Nanobody substitutions against Legionella IcmL

The target is the Legionella protein IcmL (DotI).

Target sequence: MRSKITALLLFFFLSSTYADDTTTKVGNWAQQVLMDTLSASYRDTPADIEEVQKNFLPEAWGPMHLFFLDKRVQINEEKLTLHPQIRTTPAVIESNNCSVSPCWQVKQSFNIPELSLTIDFTLQIVPASVVKKATSPFLIQSLSIVMHND

Starting nanobody, numbered sequentially along its chain: EVQLVESGGGVVQPGGSLRLSCAASGFNLRYNMASWVRQAPGKGPEWVSSILASGDFKLYADSVKGRFTISRDNSKNTLYLQMNSLRPEDTALYYCARDRVPITGNGLAIWGRHSSQGTLVTVSS

A model of the two together, with the target as the first chain:
């Protein structure tokens, strides 16, 4: 009886740790991708843009591209290099709003002082197995961006 | 103080035209996406049109494409909406916004309530 209780407790602990680890990996990955993407500069080359674009499926890149079409005017004219600041930790939940399963929703906010801007992201994230030759563990399937001028 | 002040609304017959203006102060319109939003009586807010900071990218709701033209004059810090071929369903309170336009995969969406007075457009015989 004691050995069965001990084995059950260990199994439960390992299962709980594994679930937390995956959610943490998704959140940490998403945060790093957004930090890299938001760290734009007037000196960016097409290769720099392609590197961050790899993390986005086409549906998600559209809104991100539109955001930068809007902000590139100021970045280029004022010769800015952006230094995004993390405002919140990633809030990660399982989602059913994706074309595949498993799927995660990540919500996170950033400040961009050079643009006097706060940005709220909502991401839908999928395993990279949805594409044949992924270079990352995950991909952003869709996103929404809400801008607040400071 | 950041302000957006709308004007140019009025009563017009179907098929008529109006030009709305949105005077911005306290920020530089040149560096901001700006949008027109409308709210018909008893309805939620509806995105109408946006113009990006570049000025060459203009987006329209399907319901207004070909009839409405968004523009801006950066020297006057003013956004415009030229509305032609007006219909009764265009009757609404129109207002402009810079930071209430979420960017999504299929376009722009609006949430929340506006805080400005807006300008009323009434299309009726």
């Amino acid at each position: 009886m004691r050995s069965k209780i001990t084995a059950l407790l260990l199994f439960f602990f390992l299962s709980s740790t594994y679930a937390d680890d995956t959610t943490t990996k998704v959140g940490n990955w998403a945060q790093q991708v957004l930090m890299d993407t938001l760290s734009a500069s007037y000196r960016d080359t097409p290769a720099d843009i392609e590197e961050v674009q790899k993390n986005f499926l086409p549906e998600a890149w559209g809104p991100m591209h539109l955001f930068f079409l809007d902000k590139r005017v100021q970045i280029n004219e004022e010769k800015l290099t952006l230094h995004p600041q993390i405002r919140t930790t990633p809030a990660v939940i399982e989602s059913n709003n994706c074309s595949v399963s498993p799927c995660w929703q990540v919500k996170q906010s950033f400040n961009i002082p050079e643009l006097s801007l706060t940005i709220d992201f909502t991401l839908q994230i999928v395993p990279a197995s949805v594409v044949k030759k992924a270079t990352s563990p995950f991909l952003i399937q869709s996103l929404s961006i809400v801008m607040h001028n400071d | 103080e950041v302000q957006l002040v709308e004007s140019g609304g009025g009563v017009v017959q179907p098929g008529g035209s109006l030009r709305l203006s949105c005077a911005a102060s306290g920020f530089n319109l040149r560096y901001n996406m700006a949008s027109w939003v409308r709210q018909a009586p008893g309805k939620g807010p509806e995105w109408v049109s946006s113009i990006l900071a570049s000025g060459d990218f203009k987006l329209y709701a399907d319901s207004v494409k070909g009839r409405f033209t968004i523009s801006r004059d950066n020297s006057k810090n003013t956004l415009y909406l030229q509305m032609n071929s007006l219909r009764p369903e265009d009757t609404a309170l129109y207002y402009c916004a810079r930071d209430r336009v979420p960017i999504t995969g299929n376009g722009l969406a609006i949430w929340g309530r506006h805080s400005s007075q807006g300008t009323l457009v009434t299309v009726s015989s």

Nothing here is measured in a binding experiment; every structure and outcome is a computed prediction.

Q: Are histidine in place of the binder's Met33, isoleucine in place of Leu52 and leucine in place of Ala53 together likely to strengthen binding?

A: No, they are predicted to weaken it. The original residues gather around Asp70 on a target helix, with Leu52 also reaching the target's Leu66 and Leu69, and Ala53 its Val73. The candidate cannot be placed reliably, and no single substitution can be blamed. The starting design remains the parent, the best so far.

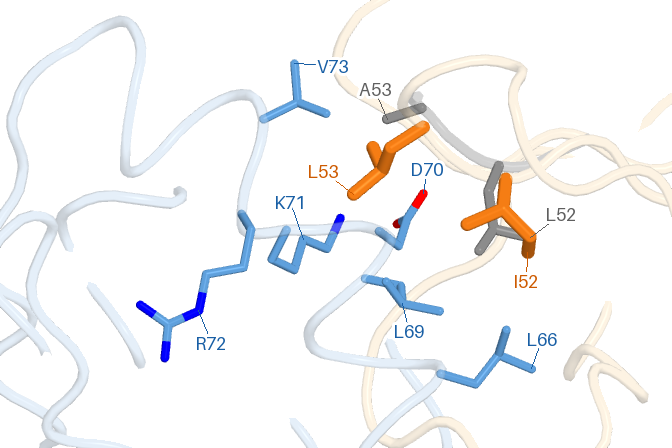
Leucine in place of Ala53 and isoleucine in place of Leu52, overlaid on the parent's pose, with old side chains gray, new ones orange and target residues, including Leu66, Asp70 and Val73, blue. Throughout, dashed lines are the polar contacts of just the one model drawn; only those that persist from model to model count as bonds in the text.

Q: What does leucine in place of Tyr31 do to the interaction?

A: It loosens the modelled interaction. Tyrosine rests against the target's Val73, Gln74 and Glu78 and hydrogen-bonds to Glu77. Leucine yields no dependable pose, perhaps because it has neither the broad ring nor the hydroxyl.

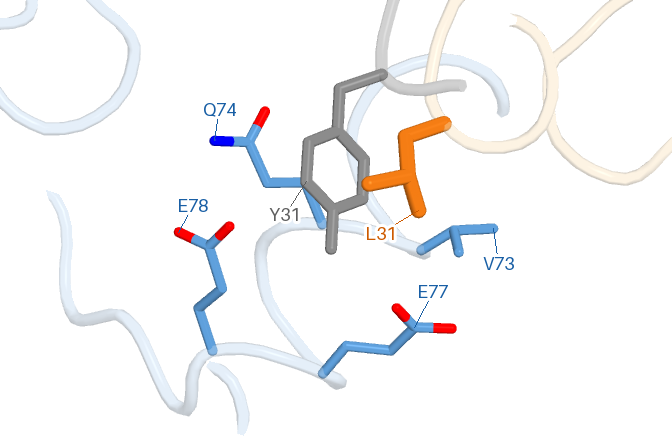
Leucine in place of Tyr31, beside target Val73, Gln74, Glu77 and Glu78.

Q: Should tyrosine in place of Met33 be avoided?

A: Yes, predicted binding drops. Methionine lies against the target's Asp70 and hydrogen-bonds to it through the backbone. The candidate's placement is uncertain, but a rigid ring may fit poorly where a flexible chain sits.

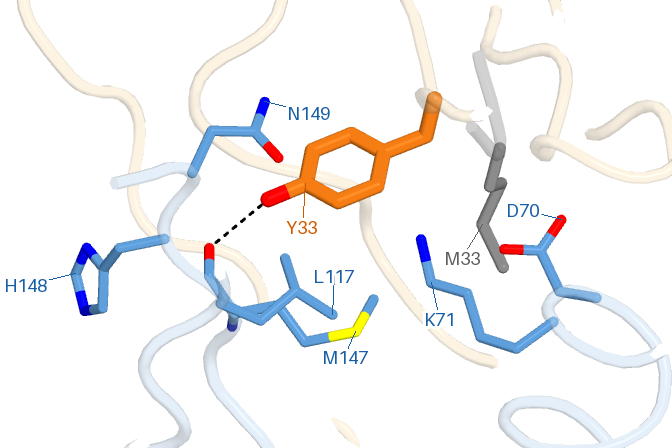
Tyrosine in place of Met33, near target Asp70 and Met147.

Q: Is arginine in place of Tyr31 likely to strengthen binding?

A: No, weaker binding is expected. A positive charge looks attractive beside the target's Glu77 and Glu78, yet no reliable pose emerges. Charge apparently cannot replace the fit of the tyrosine ring.

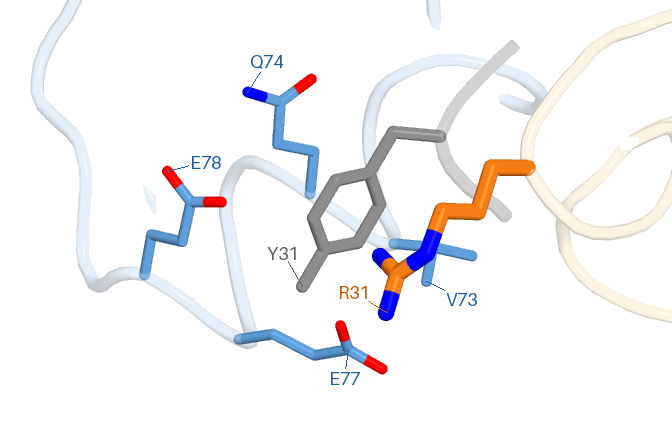
Arginine in place of Tyr31, with target Val73, Gln74, Glu77 and Glu78.

Q: How does serine in place of Asp99 affect the interaction?

A: The computed interaction loosens. Aspartate contacts Met147 on a target strand, while the serine candidate has no trustworthy placement. That contact alone does not show whether the lost length or charge matters.

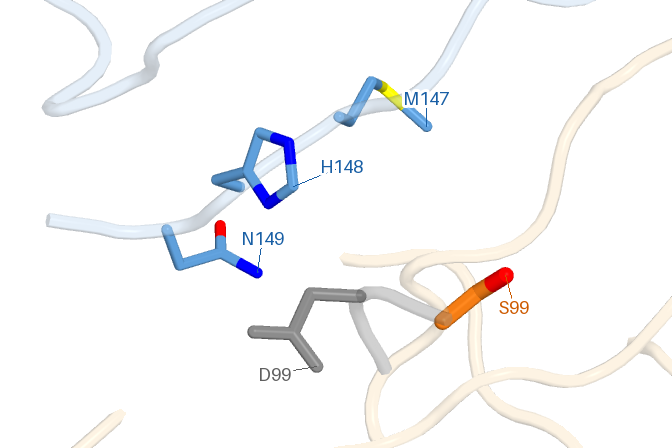
Serine in place of Asp99, near target Met147, His148 and Asn149.

Q: Is serine in place of Tyr31 one to avoid?

A: Yes, modelled binding falls, and the pose becomes uncertain. Serine keeps a hydroxyl but is probably too short to cover the target's Val73 and Gln74 or reach Glu77. With leucine and arginine also losing, this position seems to need tyrosine's shape and reach.

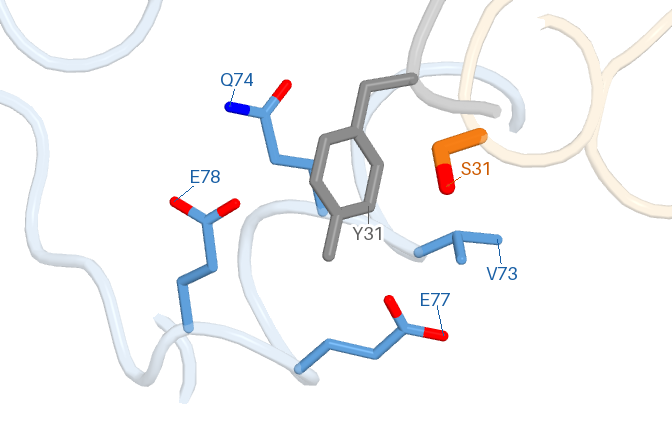
Serine in place of Tyr31, facing target Val73, Gln74, Glu77 and Glu78.

Q: Is leucine in place of Val101 likely to improve binding?

A: No, the prediction is weaker binding. Valine only grazes the target's Ile145, and the leucine candidate cannot be positioned with confidence. So faint a contact leaves the loss unexplained.

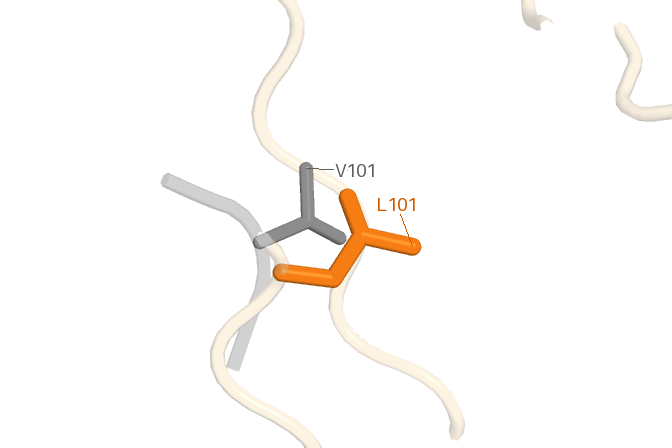
Leucine in place of Val101, with no target residue close enough to draw.

Q: What does histidine in place of Met33 do on its own?

A: It loosens the predicted interaction. Methionine's contact with the target's Asp70 gives way to an unsettled pose. Both histidine and tyrosine lose here, suggesting that a slender, nonpolar chain fits better than a polar ring.

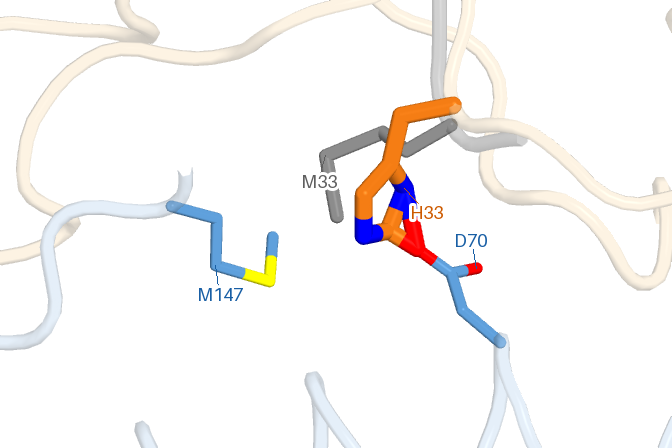
Histidine in place of Met33, beside target Asp70 and Met147.

Q: Should valine in place of Pro102 be avoided?

A: No, it greatly boosts predicted binding, and this candidate becomes the parent. Proline has no consistent contact, whereas valine sits against the target's Val146. The binder's Arg100 now meets Val146 too, and its Arg98 and Asp99 gain backbone hydrogen bonds to the target's Asn149. Removing proline's backbone constraint plausibly lets the loop settle along the target strand.

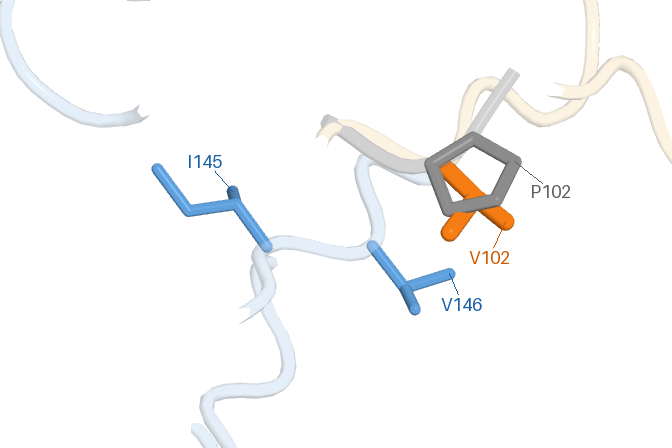
Valine in place of Pro102, with target Ile145 and Val146.

Q: Is histidine in place of Arg98 likely to strengthen binding?

A: No, it is predicted to be about neutral, so the parent stays. Either residue touches the target's Asn149 and makes a backbone hydrogen bond with it, which may explain the tolerance. The binder's Leu108 loses contact with the target's Leu66 at no evident cost.

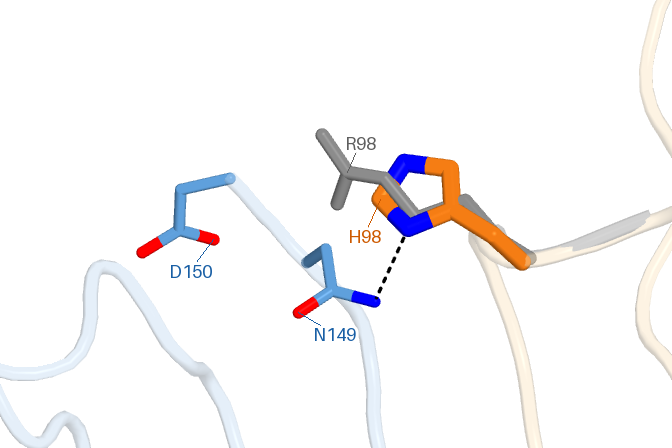
Histidine in place of Arg98, beside target Asn149 and Asp150.

Q: What happens with serine in place of Asn32, isoleucine in place of Ala53 and tryptophan in place of Asp99?

A: The modelled interaction loosens sharply, leaving no reliable pose. In the parent, Asn32 brushes the target's Asp70 and Asn149, Ala53 fits against its Asp70 and Val73, and Asp99 pairs backbones with its Asn149. Added bulk at 53 or 99 may crowd the interface, though the effects cannot be separated.

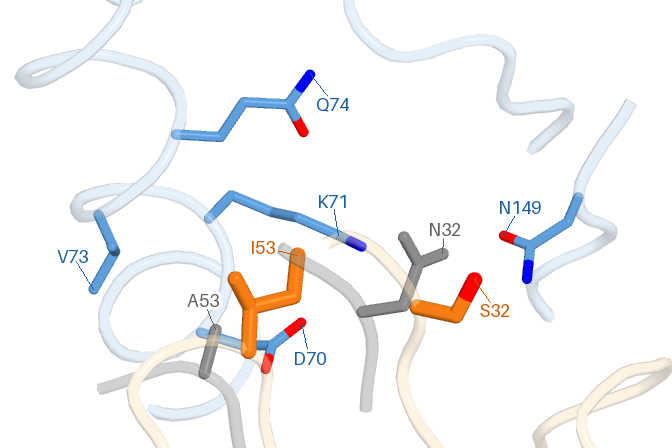
Isoleucine in place of Ala53 and serine in place of Asn32, near target Asp70, Val73 and Asn149.

Q: Should glutamine in place of Leu59 be avoided?

A: No, computed binding improves, making this the new parent. Leucine skims the target's Leu66, and glutamine makes no lasting contact. Elsewhere, the binder's Met33 gains the target's Met147, while its Ala53 leaves the target's Val73. The benefit may be indirect, and these contacts do not clearly explain it.

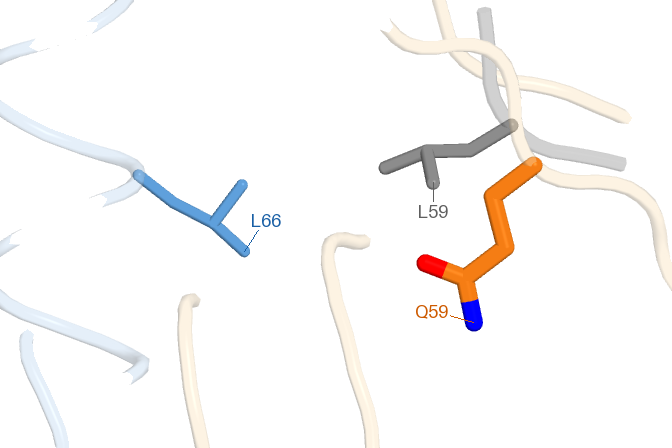
Glutamine in place of Leu59, near target Leu66.

Q: Is isoleucine in place of Gly105 likely to strengthen binding?

A: No, it is expected to weaken it. Both residues lightly touch the target's Pro63 and Leu143, and isoleucine also grazes its Glu59. The extra bulk buys little packing, and the loop may need glycine's backbone freedom.

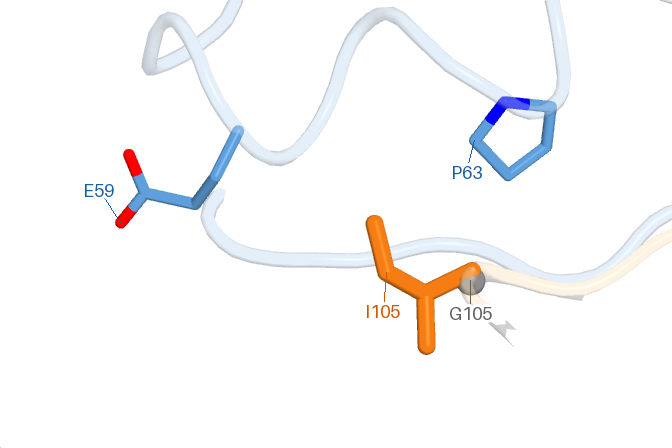
Isoleucine in place of Gly105, near target Glu59 and Pro63.

Q: What does isoleucine in place of Leu108 do to the interaction?

A: It tightens the predicted interaction and is carried forward. Leucine has no stable contact in this parent, while isoleucine settles against the target's Leu66. Branching nearer the backbone probably presents its nonpolar surface at a better angle.

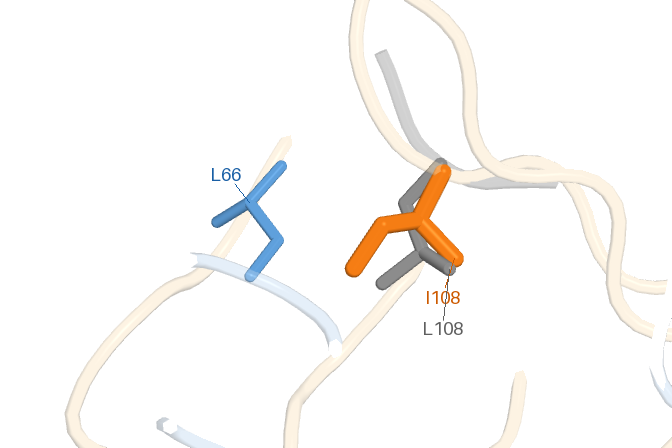
Isoleucine in place of Leu108, with target Leu66.

Q: Should the combination of histidine in place of Ala53, phenylalanine in place of Arg100 and phenylalanine in place of Ile103 be avoided?

A: Yes, predicted binding drops steeply, with no credible placement. In the parent, Ala53 makes a backbone hydrogen bond to the target's Asp70, and Arg100 lies on the target's Val146 and His148. Ile103 nestles among the target's Pro63, Leu66 and Phe67 and pairs backbones with its Ile145. Rings may fit these sites poorly, but none is tested alone.

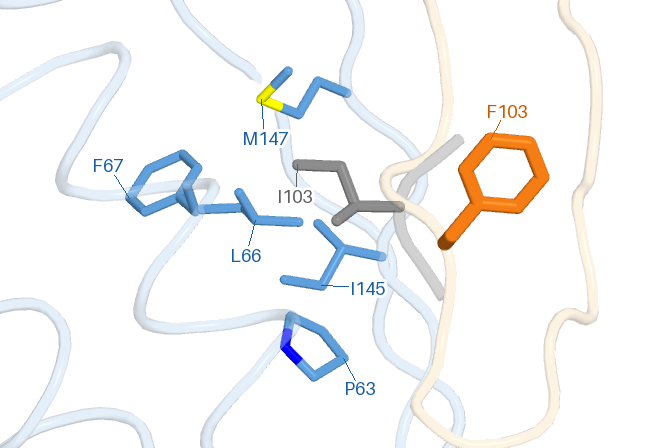
Phenylalanine in place of Ile103, among target Pro63, Leu66, Phe67 and Ile145.

Q: Are threonine in place of Phe57, leucine in place of Ile103 and leucine in place of Ile108 likely to strengthen binding?

A: No, modelled binding is much weaker. Positions 57 and 108 both lose the target's Leu66, and the binder's Leu52 leaves the target's Asp70. Leu103 adds packing on the target's Ile145 and Met147, and other contacts appear, but uncovering Leu66 may outweigh them.

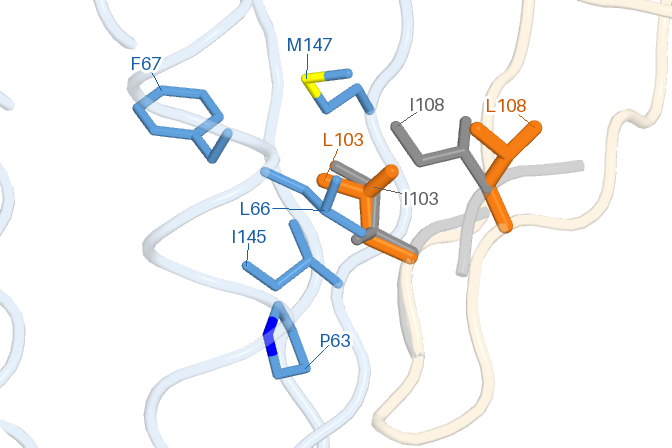
Leucine in place of both Ile103 and Ile108, near target Leu66, Phe67, Ile145 and Met147.

Q: What do proline in place of Arg100, leucine in place of Ile103 and phenylalanine in place of Ile108 do together?

A: They greatly loosen the computed interaction. Leu103 again broadens its contacts, but Phe108 loses the target's Leu66, and Pro100 keeps the target's His148 while losing Val146. The binder's Asp99 trades its backbone pairing with the target's Asn149 for another hydrogen bond. Lost packing and a stiffer loop could both contribute.

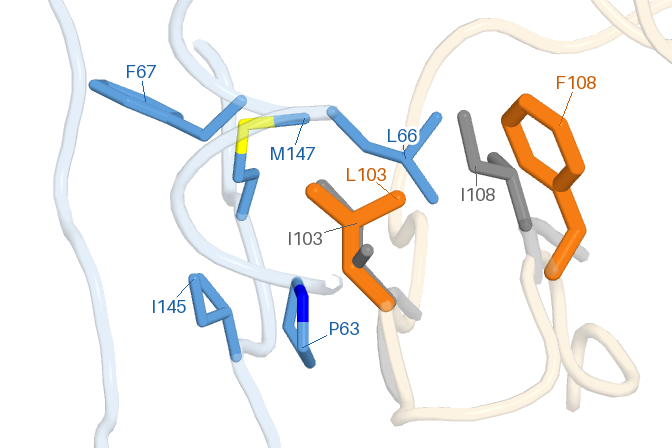
Leucine in place of Ile103 and phenylalanine in place of Ile108, near target Pro63, Leu66 and Met147.

Q: Should the combination of glycine in place of Ser54, leucine in place of Gln59 and proline in place of Trp111 be avoided?

A: No, predicted binding rises, and all three are kept. Gly54 only brushes the target's Val73, and neither residue at 111 makes a steady contact. The restored Leu59 and the binder's Leu52 now press on the target's Leu66 as Phe57 leaves it. Ala53 gains packing on the target's Asp70 and Val73, while Arg100 loses the target's Val146. Since removing Leu59 helps in an earlier parent, its value seems to depend on its neighbours, and no substitution earns sole credit.

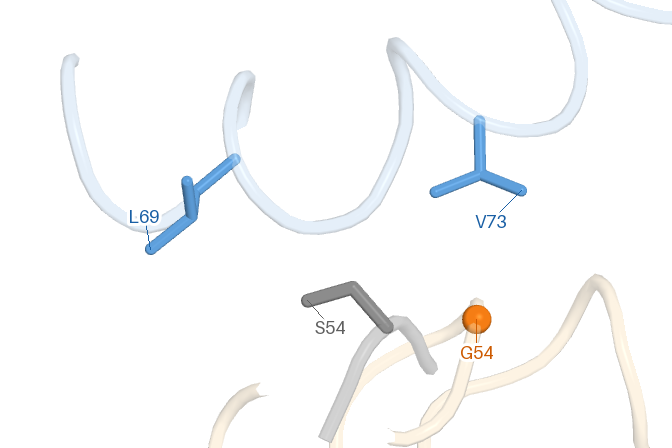
Glycine in place of Ser54, near target Leu69 and Val73.

This candidate is the best overall, with a confidently modelled interface and far better predicted binding than the start. It differs from the start by Gly54, Val102, Ile108 and Pro111.

Final sequence: EVQLVESGGGVVQPGGSLRLSCAASGFNLRYNMASWVRQAPGKGPEWVSSILAGGDFKLYADSVKGRFTISRDNSKNTLYLQMNSLRPEDTALYYCARDRVVITGNGIAIPGRHSSQGTLVTVSS

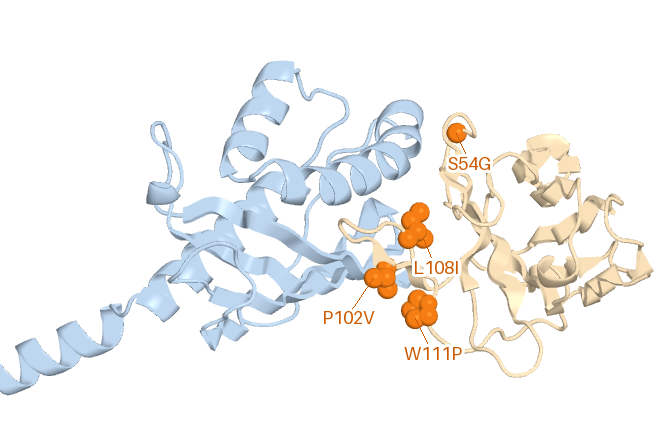
The whole final complex, with the target pale blue, the binder pale orange and side chains that differ from the start as orange spheres.

The predictions favor a binder that grips both the target's helix and its strand. Toward the helix's acidic end, they favor Arg30 in a salt bridge with the target's Glu77, Tyr31 alongside it, and flexible Met33 and small Ala53 against the target's Asp70. The nonpolar target patch of Pro63, Leu66, Phe67 and Leu69 calls for hydrophobic side chains, supplied by Leu52, Phe57, Leu59, Ile103 and Ile108. Along the strand, Val101 and Ile103 pair backbones with the target's Met147 and Ile145, Val102 covers the target's Val146, and position 98 accepts arginine or histidine.

The predictions argue against proline at 102, rings at 33, leucine, arginine or serine at 31, serine at 99, leucine at 101 and isoleucine at 105. Enlarging Ala53 or replacing Ile103 also looks risky, though that evidence comes only from combined substitutions.